# Mutating a minibinder against a SinR family protein

The target was a SinR family protein from Pseudonocardiaceae, possibly a single domain of it.

Target sequence: MRALLICYSVSRVGVDAPGAGLARMISSLGRWWHPAENVWLVSTGYRIDEVRDILSSQLDLGDQLLVLDITGQPWACSGIYPEAEAWMLDHVRGPTV

Starting binder sequence: PREFTDEELKEAIRKDIIELYDVEDVDLAVEKGLELAKEKGLKGPDVERSEFQDELMEWYKKQ

The predicted pose of the binder on its target:
Amino acid sequence: MRALLICYSVSRVGVDAPGAGLARMISSLGRWWHPAENVWLVSTGYRIDEVRDILSSQLDLGDQLLVLDITGQPWACSGIYPEAEAWMLDHVRGPTV
Amino acid sequence: PREFTDEELKEAIRKDIIELYDVEDVDLAVEKGLELAKEKGLKGPDVERSEFQDELMEWYKKQ
């Protein structure tokens, strides 16, 4: 399992619901935490290049997507609620020395 | 960290419901979501996780 940080920017504004298909695809990848409108954390079995390719199907010209594998990476937080901190502990990296 | 108000909790729950699910009675789901959050002692963005949303939607399907 990999913990991924997914960030995107969609520039389309109008009658289309930008990001709706993207959010549904992201949420289908595994256990997720959605801390901000365009920021998702997901625990998934897919590789980052596979996730990029899957999510690119929901992007238009001018949209931006970043997928980072943060599995096992050190992290720090401020202002995060205990349950969100638990998500980081469970999926990214447990307590460090 | 500060606790979300009831309205802030409902807005966070509603946003994910609308974005991720095809729900006919969103208000019903949101009101139950607020009830579940309070029963679980959830106080903020922890309602924006799959573990919470999956439980809420499991309840909704039984209605």

All structures and binding effects described here were computed, and none was measured.

## 1. p.Leu20Trp

Leu20, in the binder's first helix, nestled among target Ala23, Arg24, Ser27, Trp32 and Trp40. Its replacement by tryptophan was predicted to be severely damaging, and the starting design remained the parent sequence. The variant could not be placed reliably on the target, probably because a hollow that suited leucine had no room for an indole ring.

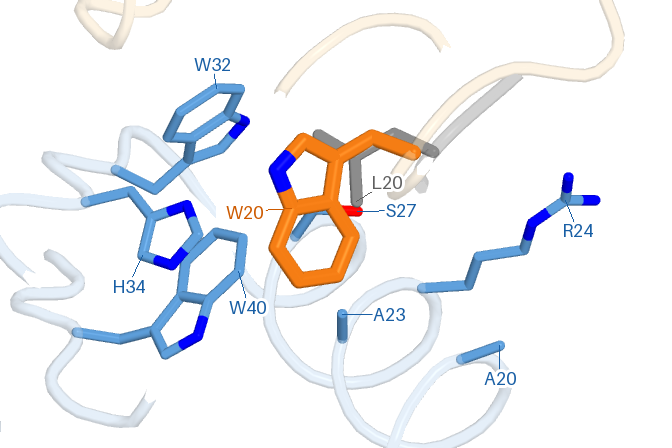
Binder p.Leu20Trp laid onto the parent's pose, with the old side chain gray, the new one orange, and target residues including Ala23, Trp32 and Trp40 blue. Only one of the repeated predictions is pictured each time, with dashes for its possible hydrogen bonds; the text goes by what most predictions agree on, which may be fewer bonds.

## 2. p.Arg2Lys/p.Glu19Ile

The backbone of binder Arg2, in the N-terminal loop, hydrogen-bonded to target Tyr81. Glu19, in the binder's first helix, touched target Ala23 and bonded through its backbone to target Arg24. The variant scored above the parent sequence and replaced it.

Ile19 kept those contacts and also reached target Ala20, while Lys2 only grazed Tyr81. Binder Lys15 and Asp16 gained contacts with target His34, although binder Pro1, Tyr21 and Leu42 lost contacts elsewhere. A hydrophobic side chain plausibly suited the alanine surface better than a carboxylate, but neither mutation was tested alone.

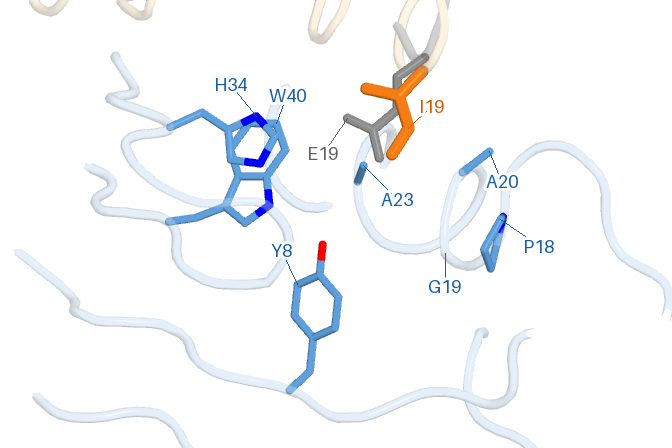
Binder p.Glu19Ile beside target Ala20, Ala23 and Trp40.

## 3. p.Ile19Leu

Binder Ile19, resting on target Ala20 and Ala23, was exchanged for its isomer leucine. The variant was predicted to bind more weakly and was dropped. Leu19 made the same contacts, and binder Pro1 and Tyr21 recovered theirs, but binder Lys15 left target His34 and binder Asp16 no longer lay against it. The cost may therefore have come from small shifts around the mutation.

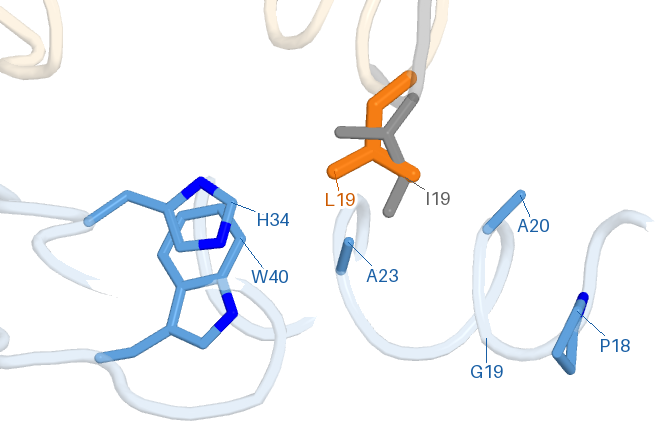
Binder p.Ile19Leu beside target Ala20, Ala23 and His34.

## 4. p.Glu8Gln/p.Glu48Ser

Glu8, in the binder's first helix, had no lasting contact with the target, whereas binder loop residue Glu48 shared a backbone-to-backbone hydrogen bond with target His34. Together the mutations scored below the parent sequence, and neither was kept.

Gln8 stayed out of contact, and Ser48 retained the bond while settling against His34. Binder Leu42 and Arg49 reached target Glu83, but binder Lys15 and Asp16 lost touch with target His34 and Trp32, respectively. The decline could not be assigned to either mutation.

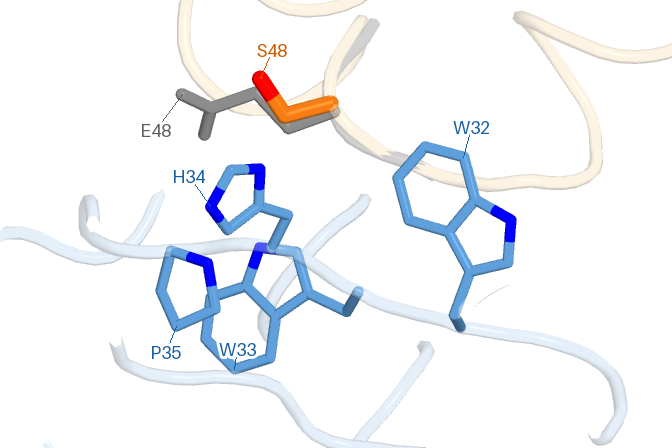
Binder p.Glu48Ser near target Trp33, His34 and Pro35.

## 5. p.Asp16Gln

Asp16, in the binder's first helix, lay against target Trp32 and His34 and hydrogen-bonded to the histidine. Glutamine here was predicted to be damaging, so aspartate stayed. Gln16 preserved the bond and the Trp32 contact but no longer rested on His34, from which binder Lys15 also withdrew. The shorter, charged side chain may have fitted more closely beside the imidazole ring.

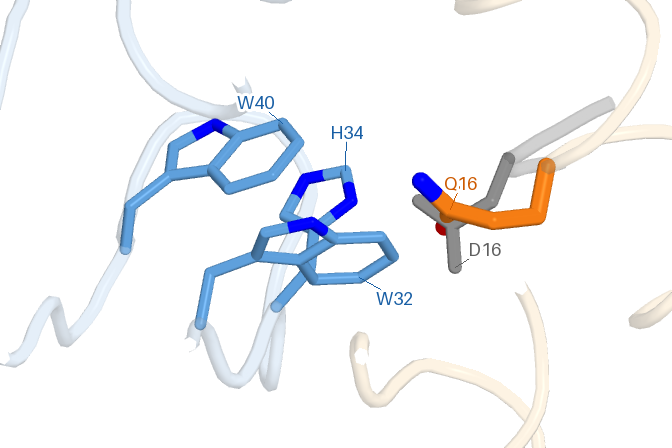
Binder p.Asp16Gln with target Trp32, His34 and Trp40.

## 6. p.Lys15Leu/p.Asp22Leu

Binder Lys15 touched target His34 and hydrogen-bonded to its backbone. Asp22, in the loop after the binder's first helix, formed a salt bridge with target Arg24. With leucine at both sites, the variant scored far below the parent sequence and was discarded. No dependable binding arrangement emerged. Leucine could supply neither polar interaction, a likely cause, although the paired change left each site's share unknown.

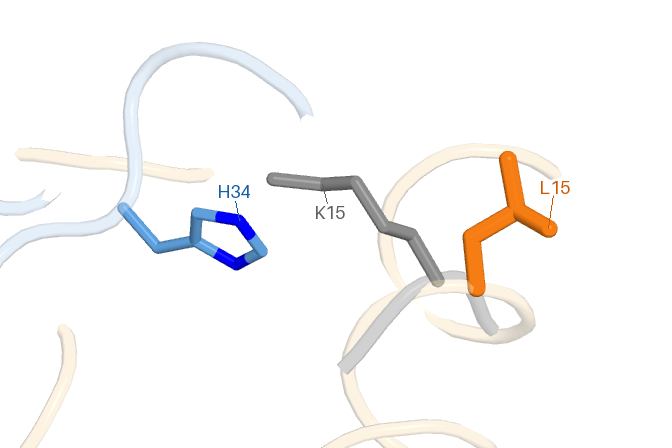
Binder p.Lys15Leu laid onto the parent's pose beside target His34.

## 7. p.Asp46Asn

Binder loop residue Asp46 pressed against target Glu83, bringing like charges close together. The neutral asparagine variant was predicted to bind much more weakly and was not retained. Its position on the target became uncertain. Removing a repulsion would ordinarily help, so the contacts did not explain this result; perhaps the carboxylate supported the shape of the binder's loop.

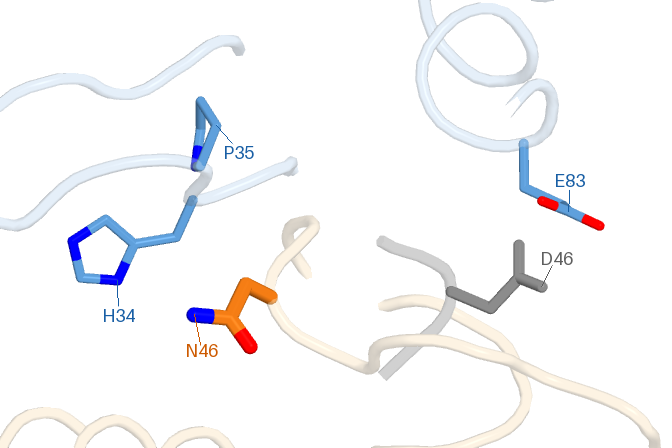
Binder p.Asp46Asn laid onto the parent's pose near target His34, Pro35 and Glu83.

## 8. p.Arg49His

Binder Arg49, in the same loop, lay against target Trp33 and Trp87. The histidine variant scored below the parent sequence and was set aside. His49 touched both tryptophans as well as target Glu83 and Ala84, and other binder contacts formed around target Tyr81 and Glu83, while binder Lys15 and Asp16 lost contacts with target His34. The wider footprint apparently did not replace arginine's reach and positive charge, which suit aromatic and acidic surroundings.

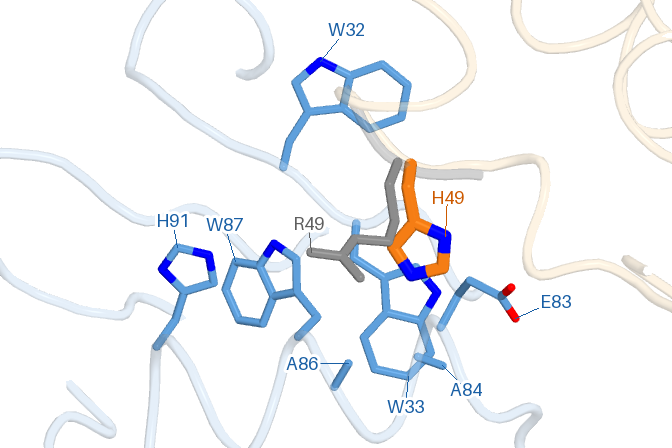
Binder p.Arg49His among target Trp33, Glu83, Ala84 and Trp87.

## 9. p.Asp22Asn

Binder Asp22, the salt-bridge partner of target Arg24, was changed to its amide. The mutation was predicted to be strongly damaging, and the parent sequence stood. The variant had no well-defined placement on the target. Because asparagine is nearly the same size as aspartate, lost charge was the probable cause, which could also account for variant 6.

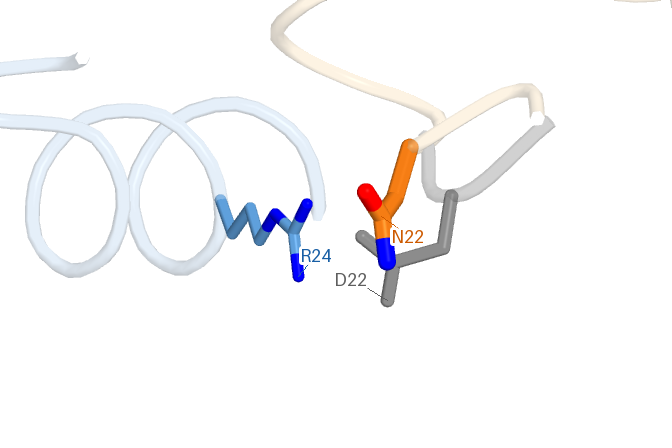
Binder p.Asp22Asn laid onto the parent's pose opposite target Arg24.

## 10. p.Glu48Asn

Binder Glu48 held target His34 through a hydrogen bond between their backbones. Asparagine was predicted to be advantageous and entered the parent sequence.

Asn48 kept the bond and also rested on His34. Binder Pro1 and Asp46 reached target Tyr81, and binder Arg49 reached target Glu83, while binder Phe4 and Lys15 lost their contacts. The link from Lys15 to His34 thus seemed dispensable. Serine had also touched His34 in variant 4, so asparagine's benefit may have lain in the loop conformation it favored.

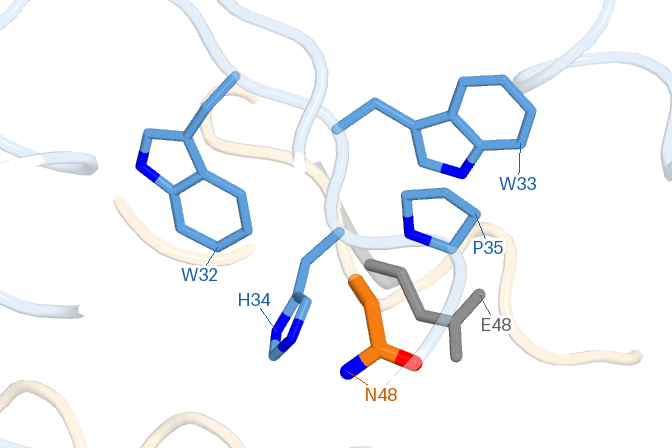
Binder p.Glu48Asn near target Trp33, His34 and Pro35.

## 11. p.Lys2Tyr

In the new parent sequence, the backbone of binder Lys2 hydrogen-bonded to target Tyr81. Tyrosine was predicted to be tolerated, with no clear gain, and was not adopted. The bond persisted, although a backbone bond from binder Leu20 to target Arg24 disappeared. A contact made through the main chain presumably placed few demands on the side chain.

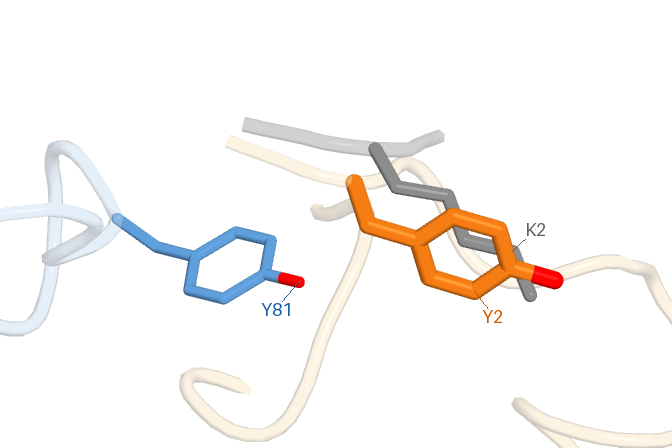
Binder p.Lys2Tyr next to target Tyr81.

## 12. p.Gln53Phe

Gln53, in the binder's third helix, leaned on target Trp32. The phenylalanine variant was predicted to bind more tightly and became the parent sequence. Phe53 met the same tryptophan, binder Asp16 shifted its packing from Trp32 to target His34, and binder Leu20 lost its backbone bond to target Arg24. An aromatic ring probably covered the indole better than a polar amide had.

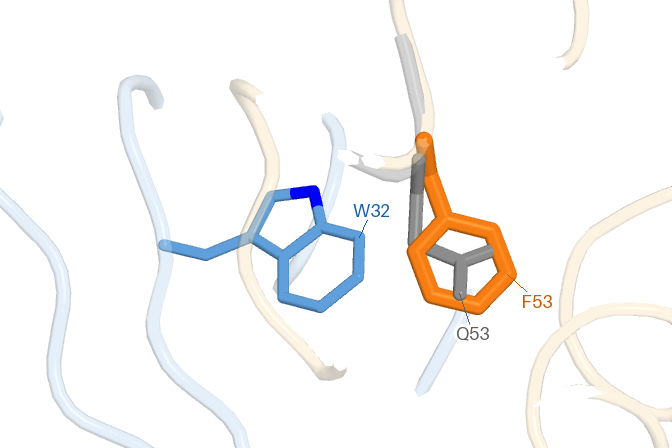
Binder p.Gln53Phe against target Trp32.

## 13. p.Pro1Met

Pro1, at the binder's N-terminus, touched target Tyr81. With methionine there, the variant scored about level with the parent sequence, which kept proline. Met1 reached target Pro82 as well as Tyr81, but extra contact from a flexible side chain at a chain end was apparently worth little.

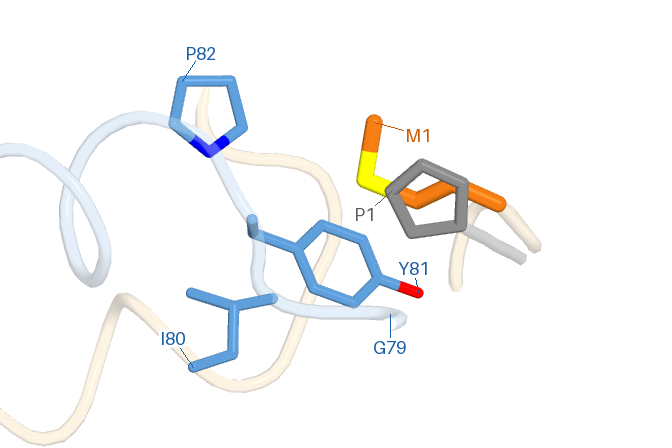
Binder p.Pro1Met along target Gly79, Ile80, Tyr81 and Pro82.

## 14. p.Glu51Gln

Glu51, in the binder's third helix, lay against target Arg31 and formed a salt bridge with it. Glutamine left predicted binding essentially unchanged and was not carried forward. Gln51 only brushed the arginine. This ion pair seemed to contribute far less than that of binder Asp22, possibly because its attraction barely repaid the cost of displacing water.

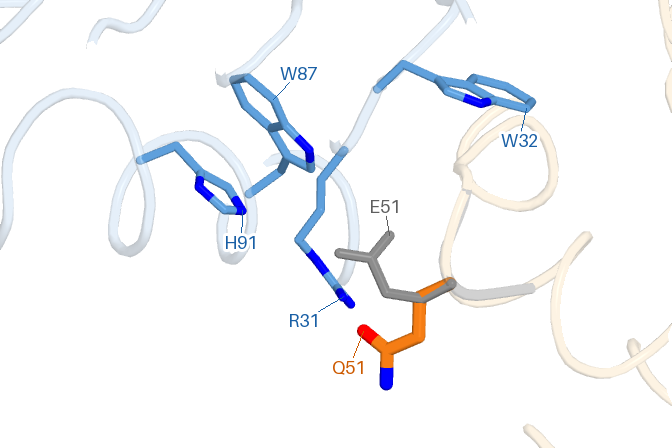
Binder p.Glu51Gln near target Arg31, Trp87 and His91.

## 15. p.Arg49Trp

Binder Arg49 now rested on target Trp33 and Glu83. The tryptophan variant scored far below the parent sequence, so arginine remained. Trp49 had the same partners and binder Lys43 reached target Tyr81, but binder Asp46 and Asn48 lost their packing against target Glu83 and His34, respectively. As with histidine, a rigid ring seemed a poor substitute for a flexible cation, and the greater bulk may also have distorted the loop.

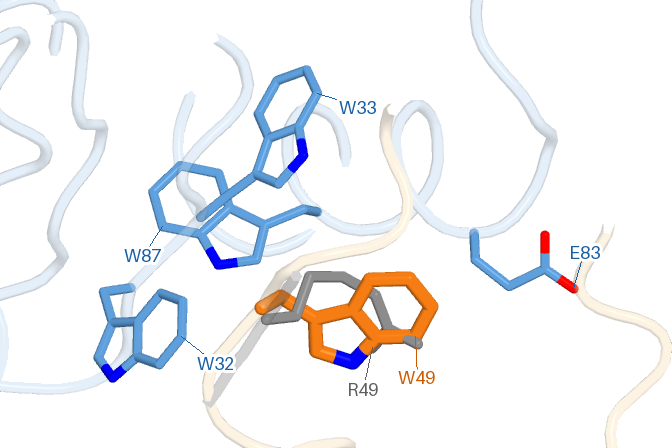
Binder p.Arg49Trp among target Trp33, Glu83 and Trp87.

## 16. p.Ile19Leu

Binder Ile19 still touched target Ala20 and Ala23, with its backbone bonded to target Arg24. Leucine was introduced into a parent sequence that now carried Asn48 and Phe53. The mutation was predicted to be advantageous and was kept.

The contacts were unchanged and did not explain the reversal from variant 3. One possibility was that the contacts between binder Lys15 and target His34, lost on that occasion, were already absent, allowing leucine to fit without that disturbance.

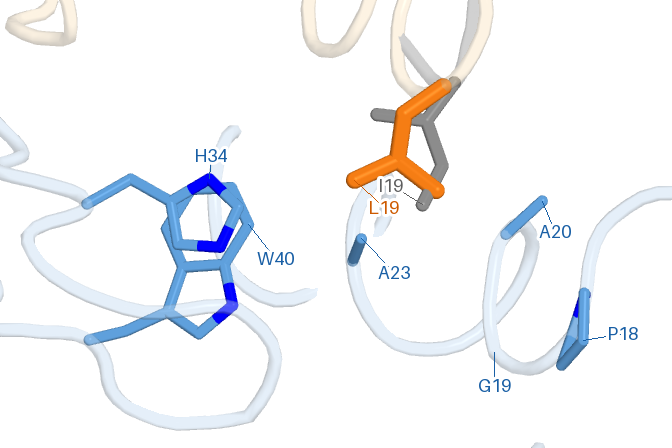
Binder p.Ile19Leu facing target Ala20, Ala23 and Trp40.

## 17. p.Asn48Val

Binder Asn48 lay against target His34, with their backbones hydrogen-bonded. The valine variant was predicted to bind far more weakly and was rejected. Val48 preserved these contacts, but hydrogen bonds were lost from binder Asp46 to the backbone of target Glu83 and from binder Ser50 to target Arg31. Binder Arg49 bonded to the Glu83 backbone instead, and binder Lys43 touched target Tyr81. Beta-branched valine may have resisted a loop conformation readily adopted by asparagine.

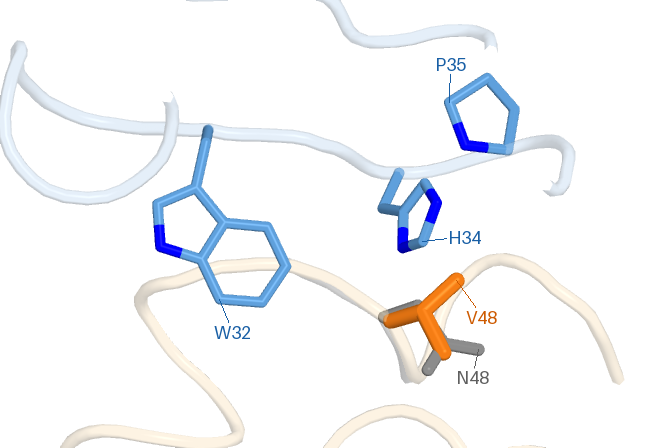
Binder p.Asn48Val near target Trp32, His34 and Pro35.

## The resulting design

The best design carried p.Arg2Lys/p.Glu19Leu/p.Glu48Asn/p.Gln53Phe. It scored far above the starting binder, and its interface was predicted with confidence.

Final binder sequence: PKEFTDEELKEAIRKDIILLYDVEDVDLAVEKGLELAKEKGLKGPDVNRSEFFDELMEWYKKQ

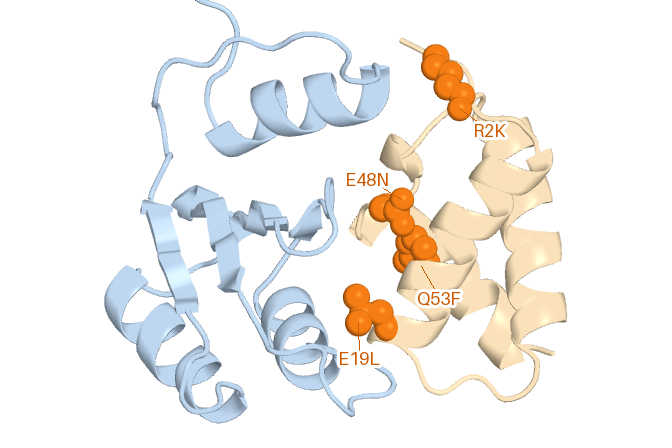
The final complex, with the target pale blue, the binder pale orange, and side chains that differ from the start as orange spheres.

## What the target wants from a binder

The predictions favored aliphatic side chains at binder positions 19 and 20, against the target helix bearing Ala20 and Ala23. Leucine suited position 20, while the choice between leucine and isoleucine at 19 depended on the rest of the sequence. Nearby, they favored binder Asp22 opposite target Arg24 and binder Asp16 beside target His34.

Along the target stretch from Trp32 to His34, the preferred binder residues were an aromatic Phe53, a long, cationic Arg49 and a compact, polar Asn48. The backbones of binder residues 48 and 50 paired with that stretch, and binder Asp46 was favored despite its proximity to target Glu83. Binder positions 1, 2 and 51 tolerated the mutations tried.

The changes to avoid in the binder, according to the predictions, were tryptophan's bulk at 20, loss of negative charge at 22 or 46, glutamine at 16, beta-branched valine at 48, and aromatic rings in place of arginine at 49.